Fitting a nanobody to the helical surface of VapC

A surface that mixes oily and charged side chains poses a double problem: a binder must shield the nonpolar groups from water without stranding the neighboring charges. The site considered here, on ribonuclease VapC from Thermodesulfobacteriota, is such a mixture, carried mostly on helices.

Target sequence: MNVLIDTSAWIDFFRNTDGAAGDLVADLIRLDRAYLTGPVMAELLHGVRSKREATQLHSVFATIPVLEISQKDWIATGNTLHTLRKKGLTIPLTDVLIASVAIANNMPILTLDKHFRHLSAECIQIP

Starting nanobody: QVQLQESGGGLVQAGGSLRLSCAASGNLARIKLIGWYRQAPGKEREFVAAIITESIGIYADSVKGRFTISRDNAKNTVYLQMNSLKPEDTAVYYCASGLGTYWGQGTQVTVSS

Structure prediction before any mutation:
């Protein structure tokens, strides 16, 4: 029931008035079921276009619980990246790390990023 | 295709209160994030408060405890209740959706000492 929200779904929430993923983000926030991780926050802050946007984003982050990333999560990420490379798959480190954190916390991921279909974390179906 | 219009601005003495309204011409219930920004003369537009869905207000540190944001989807309106006003709250206040996708035209708030 608790859901880790990936960067792509947050962008849909912030910037797309009619986005289905963003609608789910809003519902999860209302139900106190939305979770962040450090890589997602970093990617969102990297993409802001002004101090005004950054200030608002910080205020939103203050309302959402953040999953910590452990040494075990980093090691699992490295092992997964190695396995994917042997399969000929190139997936960004940040996506694999997000998936590792989700698995460790028994949470599905809400994402629009198709990279996650190659990872073992469960993904929320977007209508 | 949402048009936003602010009202309720005016002149008020320090320590006083004002309530700003933002009327939406479309379906406000479809807007996930809507809020208030302000621009004082010679300054950049800054974030004041926003509401996520119907219930979760977020606030800039400078207004926490003094301002309250709310929305009434049935009336298609977002409100900003401003209490304990200070001269530094003097600005044009804008209603905006998302991170600034649609903007109202602004309403002037002037707080005299």

Nothing here is measured in a laboratory; every structure and outcome is a computer prediction. Numbering is sequential along each chain and follows no antibody scheme. Residues belong to the binder unless identified as the target's.

The first mutant combines L33I, I58W and L99Y, and its predicted affinity is much lower than that of the start. Originally, L33 rests against target F13 and F14, I58 against target S59 and V60, and L99 against target F14, E53 and Q56. Two new rings and altered branching may crowd these contacts, but the mutant cannot be placed reliably.

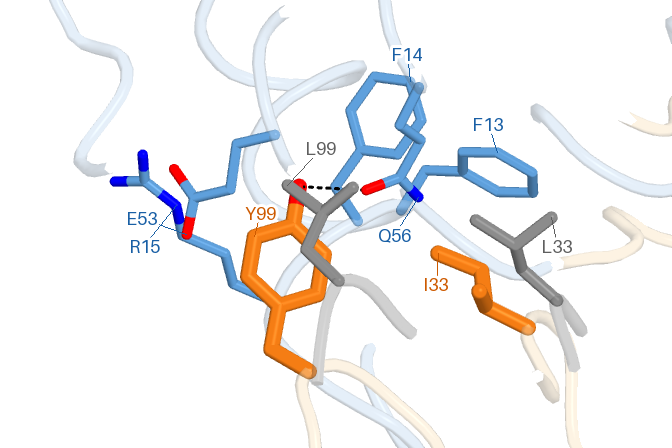
L99Y and L33I beside target F13, F14 and Q56, with old side chains gray, new ones orange and target residues blue. These views use one predicted model apiece and draw its polar contacts as dashes; only those that persist from model to model count as bonds in the text.

With I52V and Y59N, predicted affinity is again much lower, and the binding geometry is uncertain. I52 lies against target F13 and I29, whereas Y59 only grazes target S59. Valine, one carbon smaller, may fall short of that nonpolar patch.

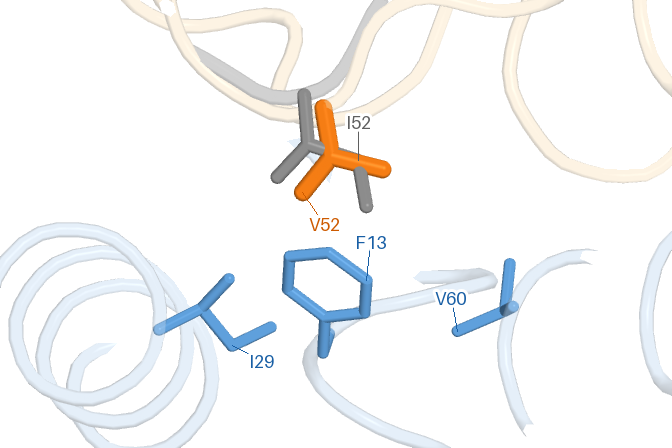
I52V beside target F13, I29 and V60.

Pairing I56V with L99A gives much lower predicted affinity. No dependable complex emerges, but both mutations remove hydrocarbon, plausibly weakening the contacts of I56 with target I29 and of L99 with target F14.

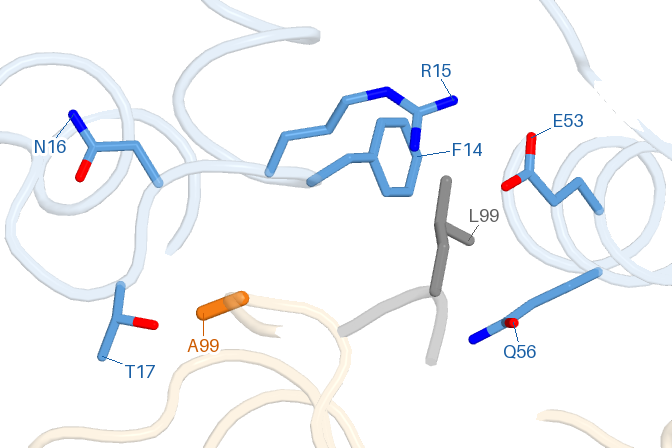
L99A, overlaid on the earlier design's pose, near target F14, E53 and Q56.

R30Y with K32R lowers predicted affinity. In the start, binder R30 forms a salt bridge with target D18, and K32 forms one with target D23 while hydrogen bonding to the backbone of target N16 and T17. Tyrosine removes one charge and arginine reshapes the other, which may disturb this network, although the mutant's position is unresolved.

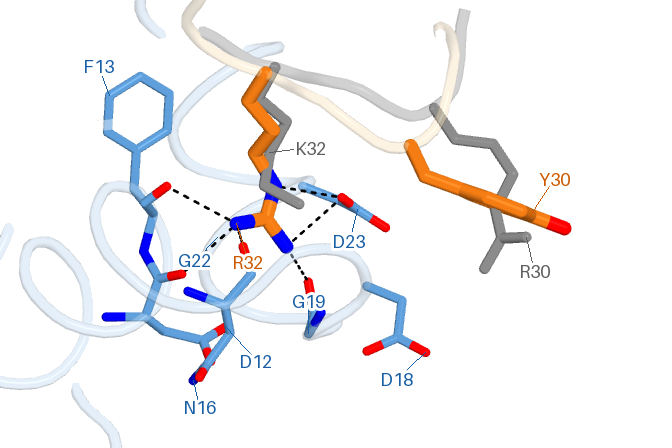
K32R and R30Y near target N16, D18 and D23.

For L33F, G100L and Y102W together, predicted affinity is much lower. L33 already meets target F13 and F14, while G100 and Y102 hardly reach the target. All three grow, so crowding is possible, but there is no trustworthy structure to confirm it.

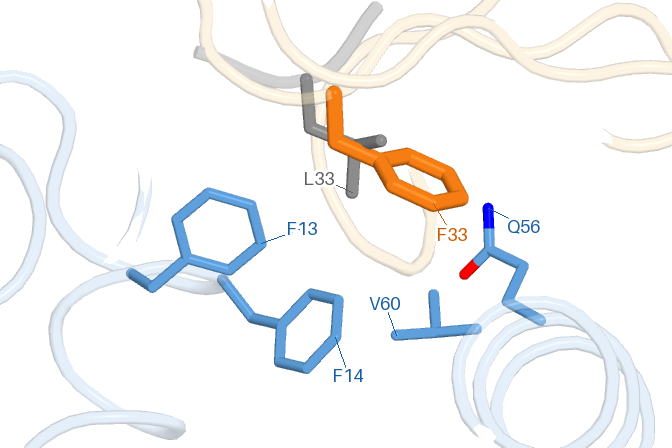
L33F beside target F13, F14, Q56 and V60.

The mutant carrying I52Y and I56L has much lower predicted affinity and no settled binding mode. Both original isoleucines touch target I29, where a long, hydroxyl-tipped ring and a differently branched chain may fit poorly. The start remains the best design so far.

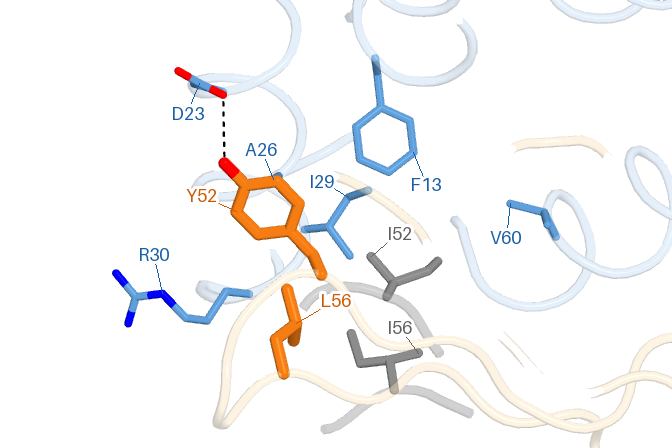
I52Y and I56L near target F13, I29 and V60.

Combining T53L with T101D makes predicted affinity much higher. T53 touches only target A26, whereas L53 spreads across target F13, A26, I29 and R30. T101 has no steady partner, but D101 forms salt bridges with target R15 and R49. Wider nonpolar burial and charge pairing may both contribute, and binder E54 also gains a salt bridge to target R30. Both mutations are carried forward.

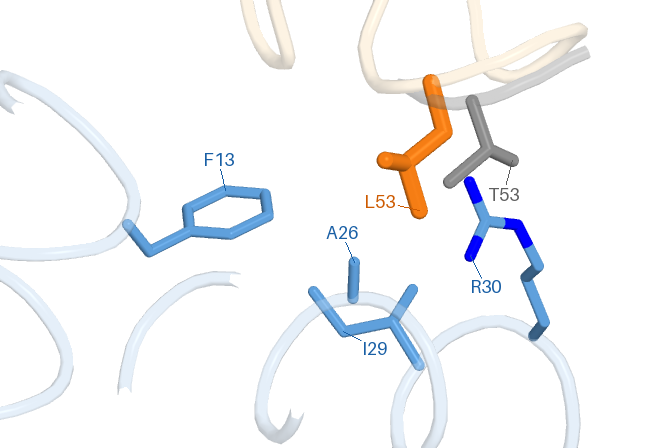
T53L beside target F13, A26, I29 and R30.

On this new background, G98P and G100V leave predicted affinity about the same. The glycines make little contact, while P98 meets target R52, E53 and Q56, and V100 meets target R15. Packing lost by K32 and Y37 may offset these gains. Neither mutation is kept.

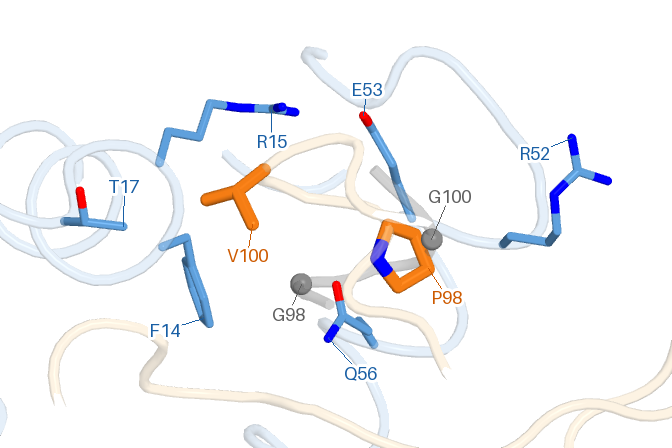
G98P and G100V near target R15, R52, E53 and Q56, with the old binder overlaid on the new pose.

Predicted affinity is much lower with E54D and I58Y. The shorter acid retains the salt bridge to target R30, but Y58 trades target V60 for A62, and K32 loses packing against target G22, D23 and A26. The ring may be displacing the binder.

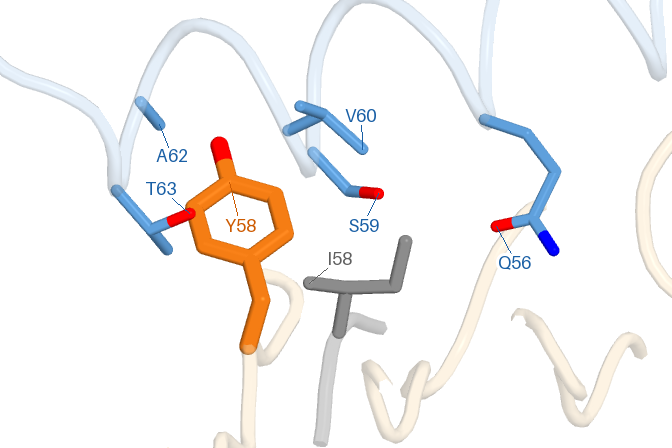
I58Y beside target S59, V60 and A62.

I58V together with the reversion D101T gives lower predicted affinity. V58 keeps target S59 but loses target V60, and neutral threonine gives up the salt bridges to target R15 and R49. Either loss could be responsible.

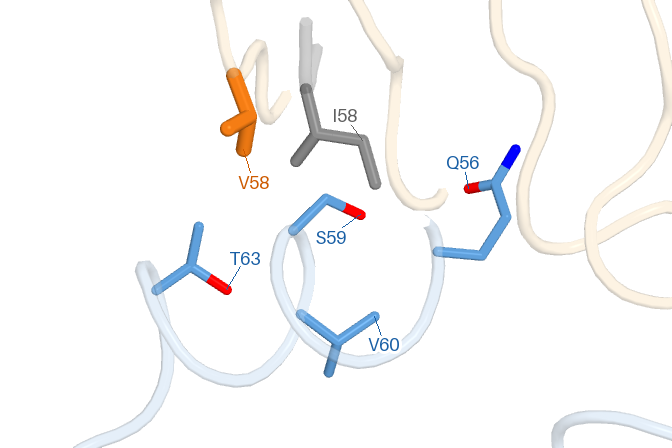
I58V beside target S59, V60 and T63.

When R30H and K32Y are introduced, predicted affinity is much lower. In the best design so far, binder R30 and K32 both form salt bridges with target D23. Their replacements offer it only hydrogen bonds, suggesting that this carboxylate prefers a positive partner.

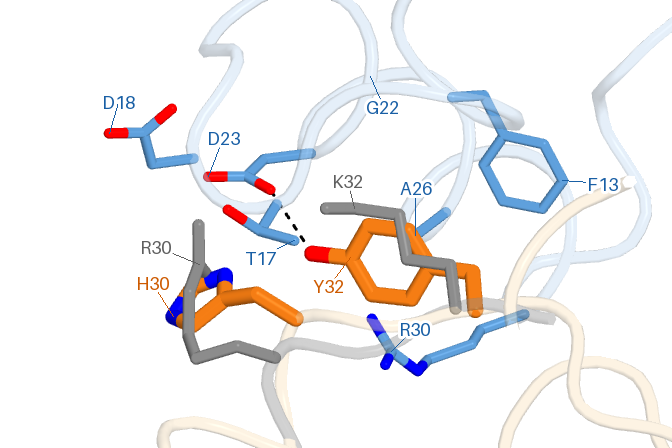
K32Y and R30H near target F13, D18 and D23.

L33S with L53H also yields much lower predicted affinity. L33 covers target F14, and L53 covers the patch around target F13 and I29. Polar replacements probably suit these oily surfaces poorly, though the mutant's own contacts cannot be assigned.

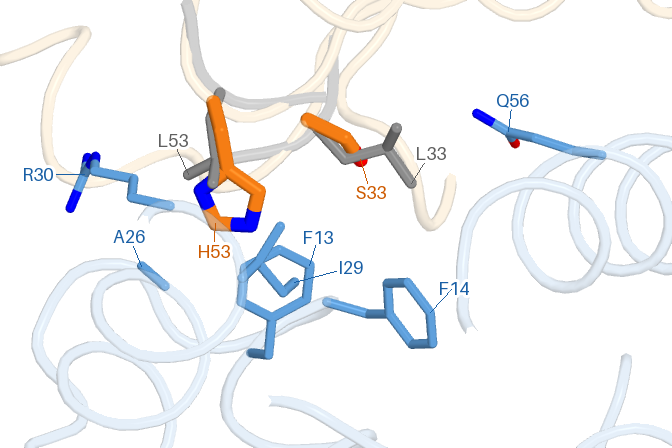
L53H and L33S, overlaid on the earlier design's pose, near target F13, F14 and I29.

For K32M and L53K, predicted affinity is much lower, with no reliable placement. Methionine cannot preserve the salt bridge to target D23, and K53 would bring a positive charge to a nonpolar patch bordered by target R30. Both are plausible penalties.

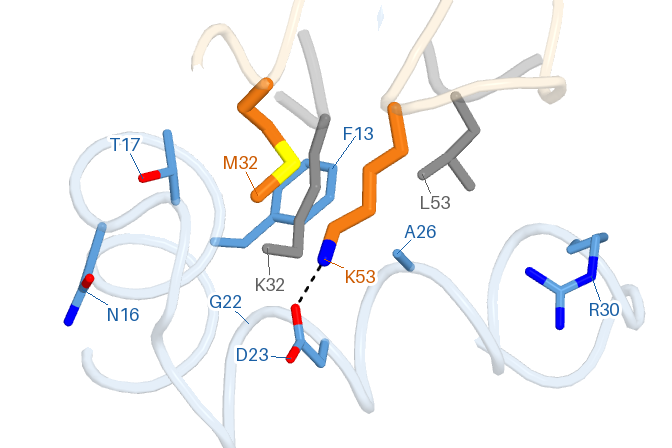
K32M and L53K near target F13, D23, A26 and R30.

The triple mutant I52L, G98Y and L99V has higher predicted affinity. L52 keeps the contacts with target F13 and V60. Y98 now covers target F14, E53, Q56 and L57, the surface previously held by L99, while V99 touches target R15 and hydrogen bonds through its backbone to target R52. The ring appears to take over leucine's role, although its effect is not isolated. All three mutations are kept.

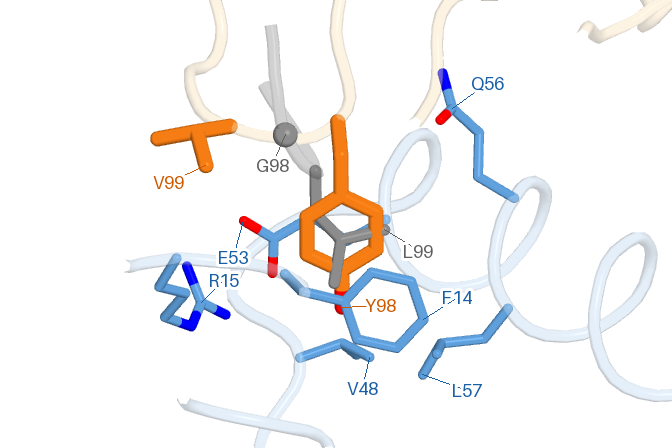
L99V and G98Y near target F14, R15, E53, Q56 and L57.

Against this design, L52V with Y98A gives much lower predicted affinity. V52 loses target F13 and scarcely reaches target V60, while A98 retains only target Q56 of the ring's four partners. Both surfaces are probably left underfilled.

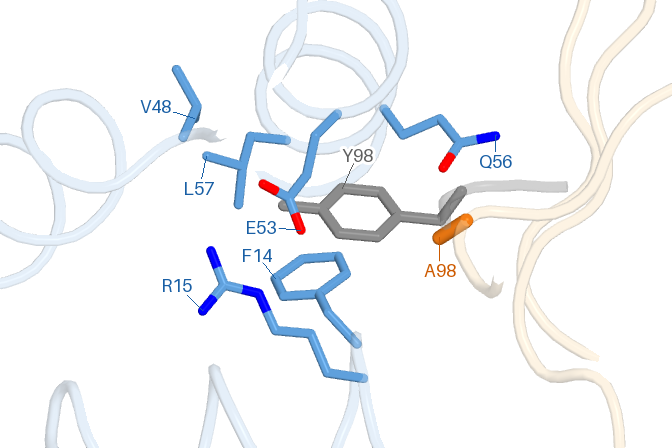
Y98A beside target F14, E53, Q56 and L57.

With I56R and Y98L, predicted affinity is lower. R56 still touches target T63 and adds a salt bridge to target D32 and hydrogen bonds to the target backbone. L98 keeps three of tyrosine's partners but loses target L57. Reduced packing, or the cost of stripping water from arginine, may outweigh the new bonds.

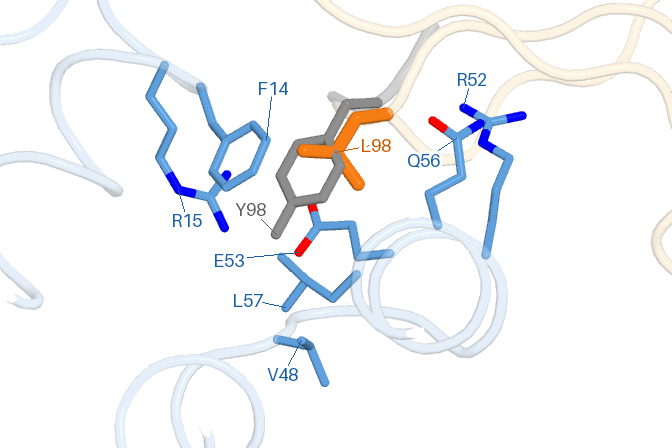
Y98L beside target F14, E53, Q56 and L57.

Introducing I58T and Y102R results in higher predicted affinity. I58 rests against target S59 and T63; T58 gives up the latter but hydrogen bonds to the backbone of the former, and L52 gains target I29. A small polar group may suit this spot. R102 makes the same backbone hydrogen bond to target R52 as Y102, so the contacts reveal no role for its side chain. Both mutations join the best design so far.

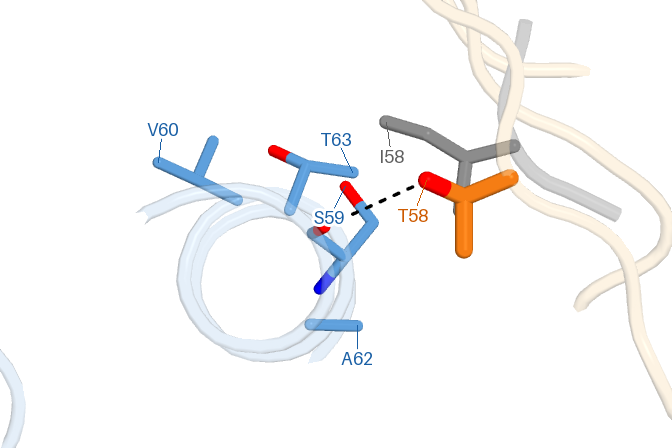
I58T beside target S59, V60 and T63.

L53V and D101S make predicted affinity much lower. Their own contacts do not explain this: V53 retains all of leucine's partners, and D101 by now only brushes the target. Elsewhere, K32 and T58 lose hydrogen bonds to the target backbone, which may reflect a shifted fit.

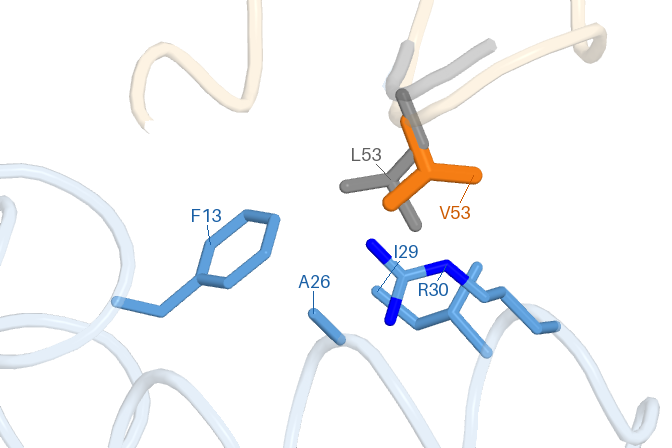
L53V beside target F13, A26, I29 and R30.

For K32Y with Y98R, predicted affinity is much lower. Position 32 exchanges its hydrogen bond to the backbone of target N16 for one to target D23. R98 lies against target T17, leaving the site around target F14 and L57, and binder R30 loses its salt bridge to target D18. Vacating tyrosine's site is one likely cost.

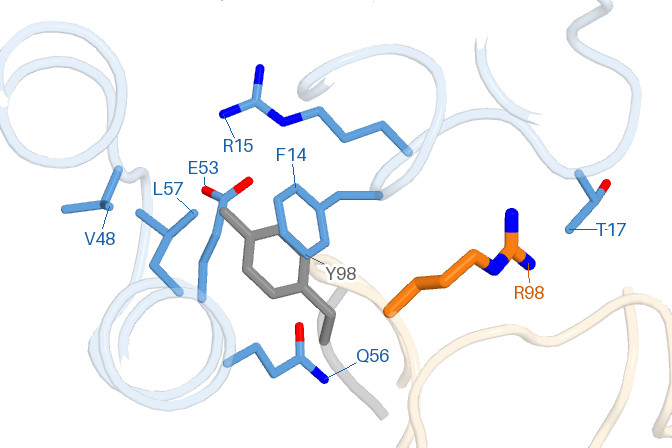
Y98R near target F14, T17, Q56 and L57.

The best design overall carries I52L, T53L, I58T, G98Y, L99V, T101D and Y102R, and its predicted affinity is much higher than that of the start.

Final sequence: QVQLQESGGGLVQAGGSLRLSCAASGNLARIKLIGWYRQAPGKEREFVAAILLESIGTYADSVKGRFTISRDNAKNTVYLQMNSLKPEDTAVYYCASYVGDRWGQGTQVTVSS

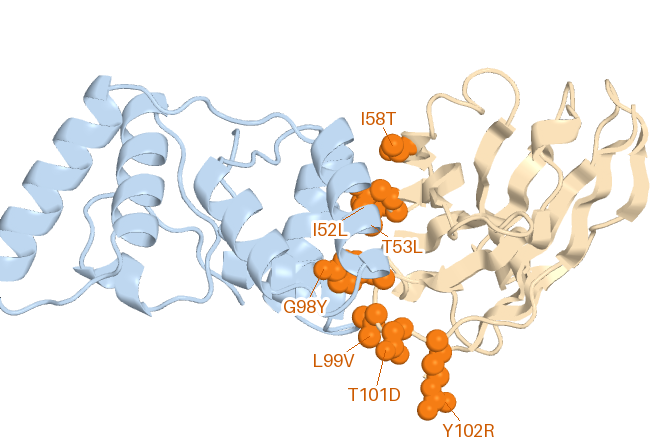
The final complex, with the target pale blue, the binder pale orange and side chains that differ from the start as orange spheres.

Because every mutant changes several residues, preferences at single positions remain inferences. The predictions favor leucines at 52 and 53 in CDR2 to cover target F13, A26, I29 and V60, and tyrosine at 98 in CDR3 to span target F14, E53, Q56 and L57, supported by L33 in CDR1. Around this nonpolar center, they favor positive side chains at 30 and 32 near target D18 and D23, an acid at 54 facing target R30, and a small hydrogen bond donor at 58. The CDR3 backbone, with framework Y37 and W103, holds target R52. Aspartate at 101 is also favored, though its final contacts do not show why.

The predictions disfavor combinations that shrink 52, 53 or 98, put polar side chains at 33 or 53, place large rings at 33, 52 or 58, or remove the positive charges from CDR1.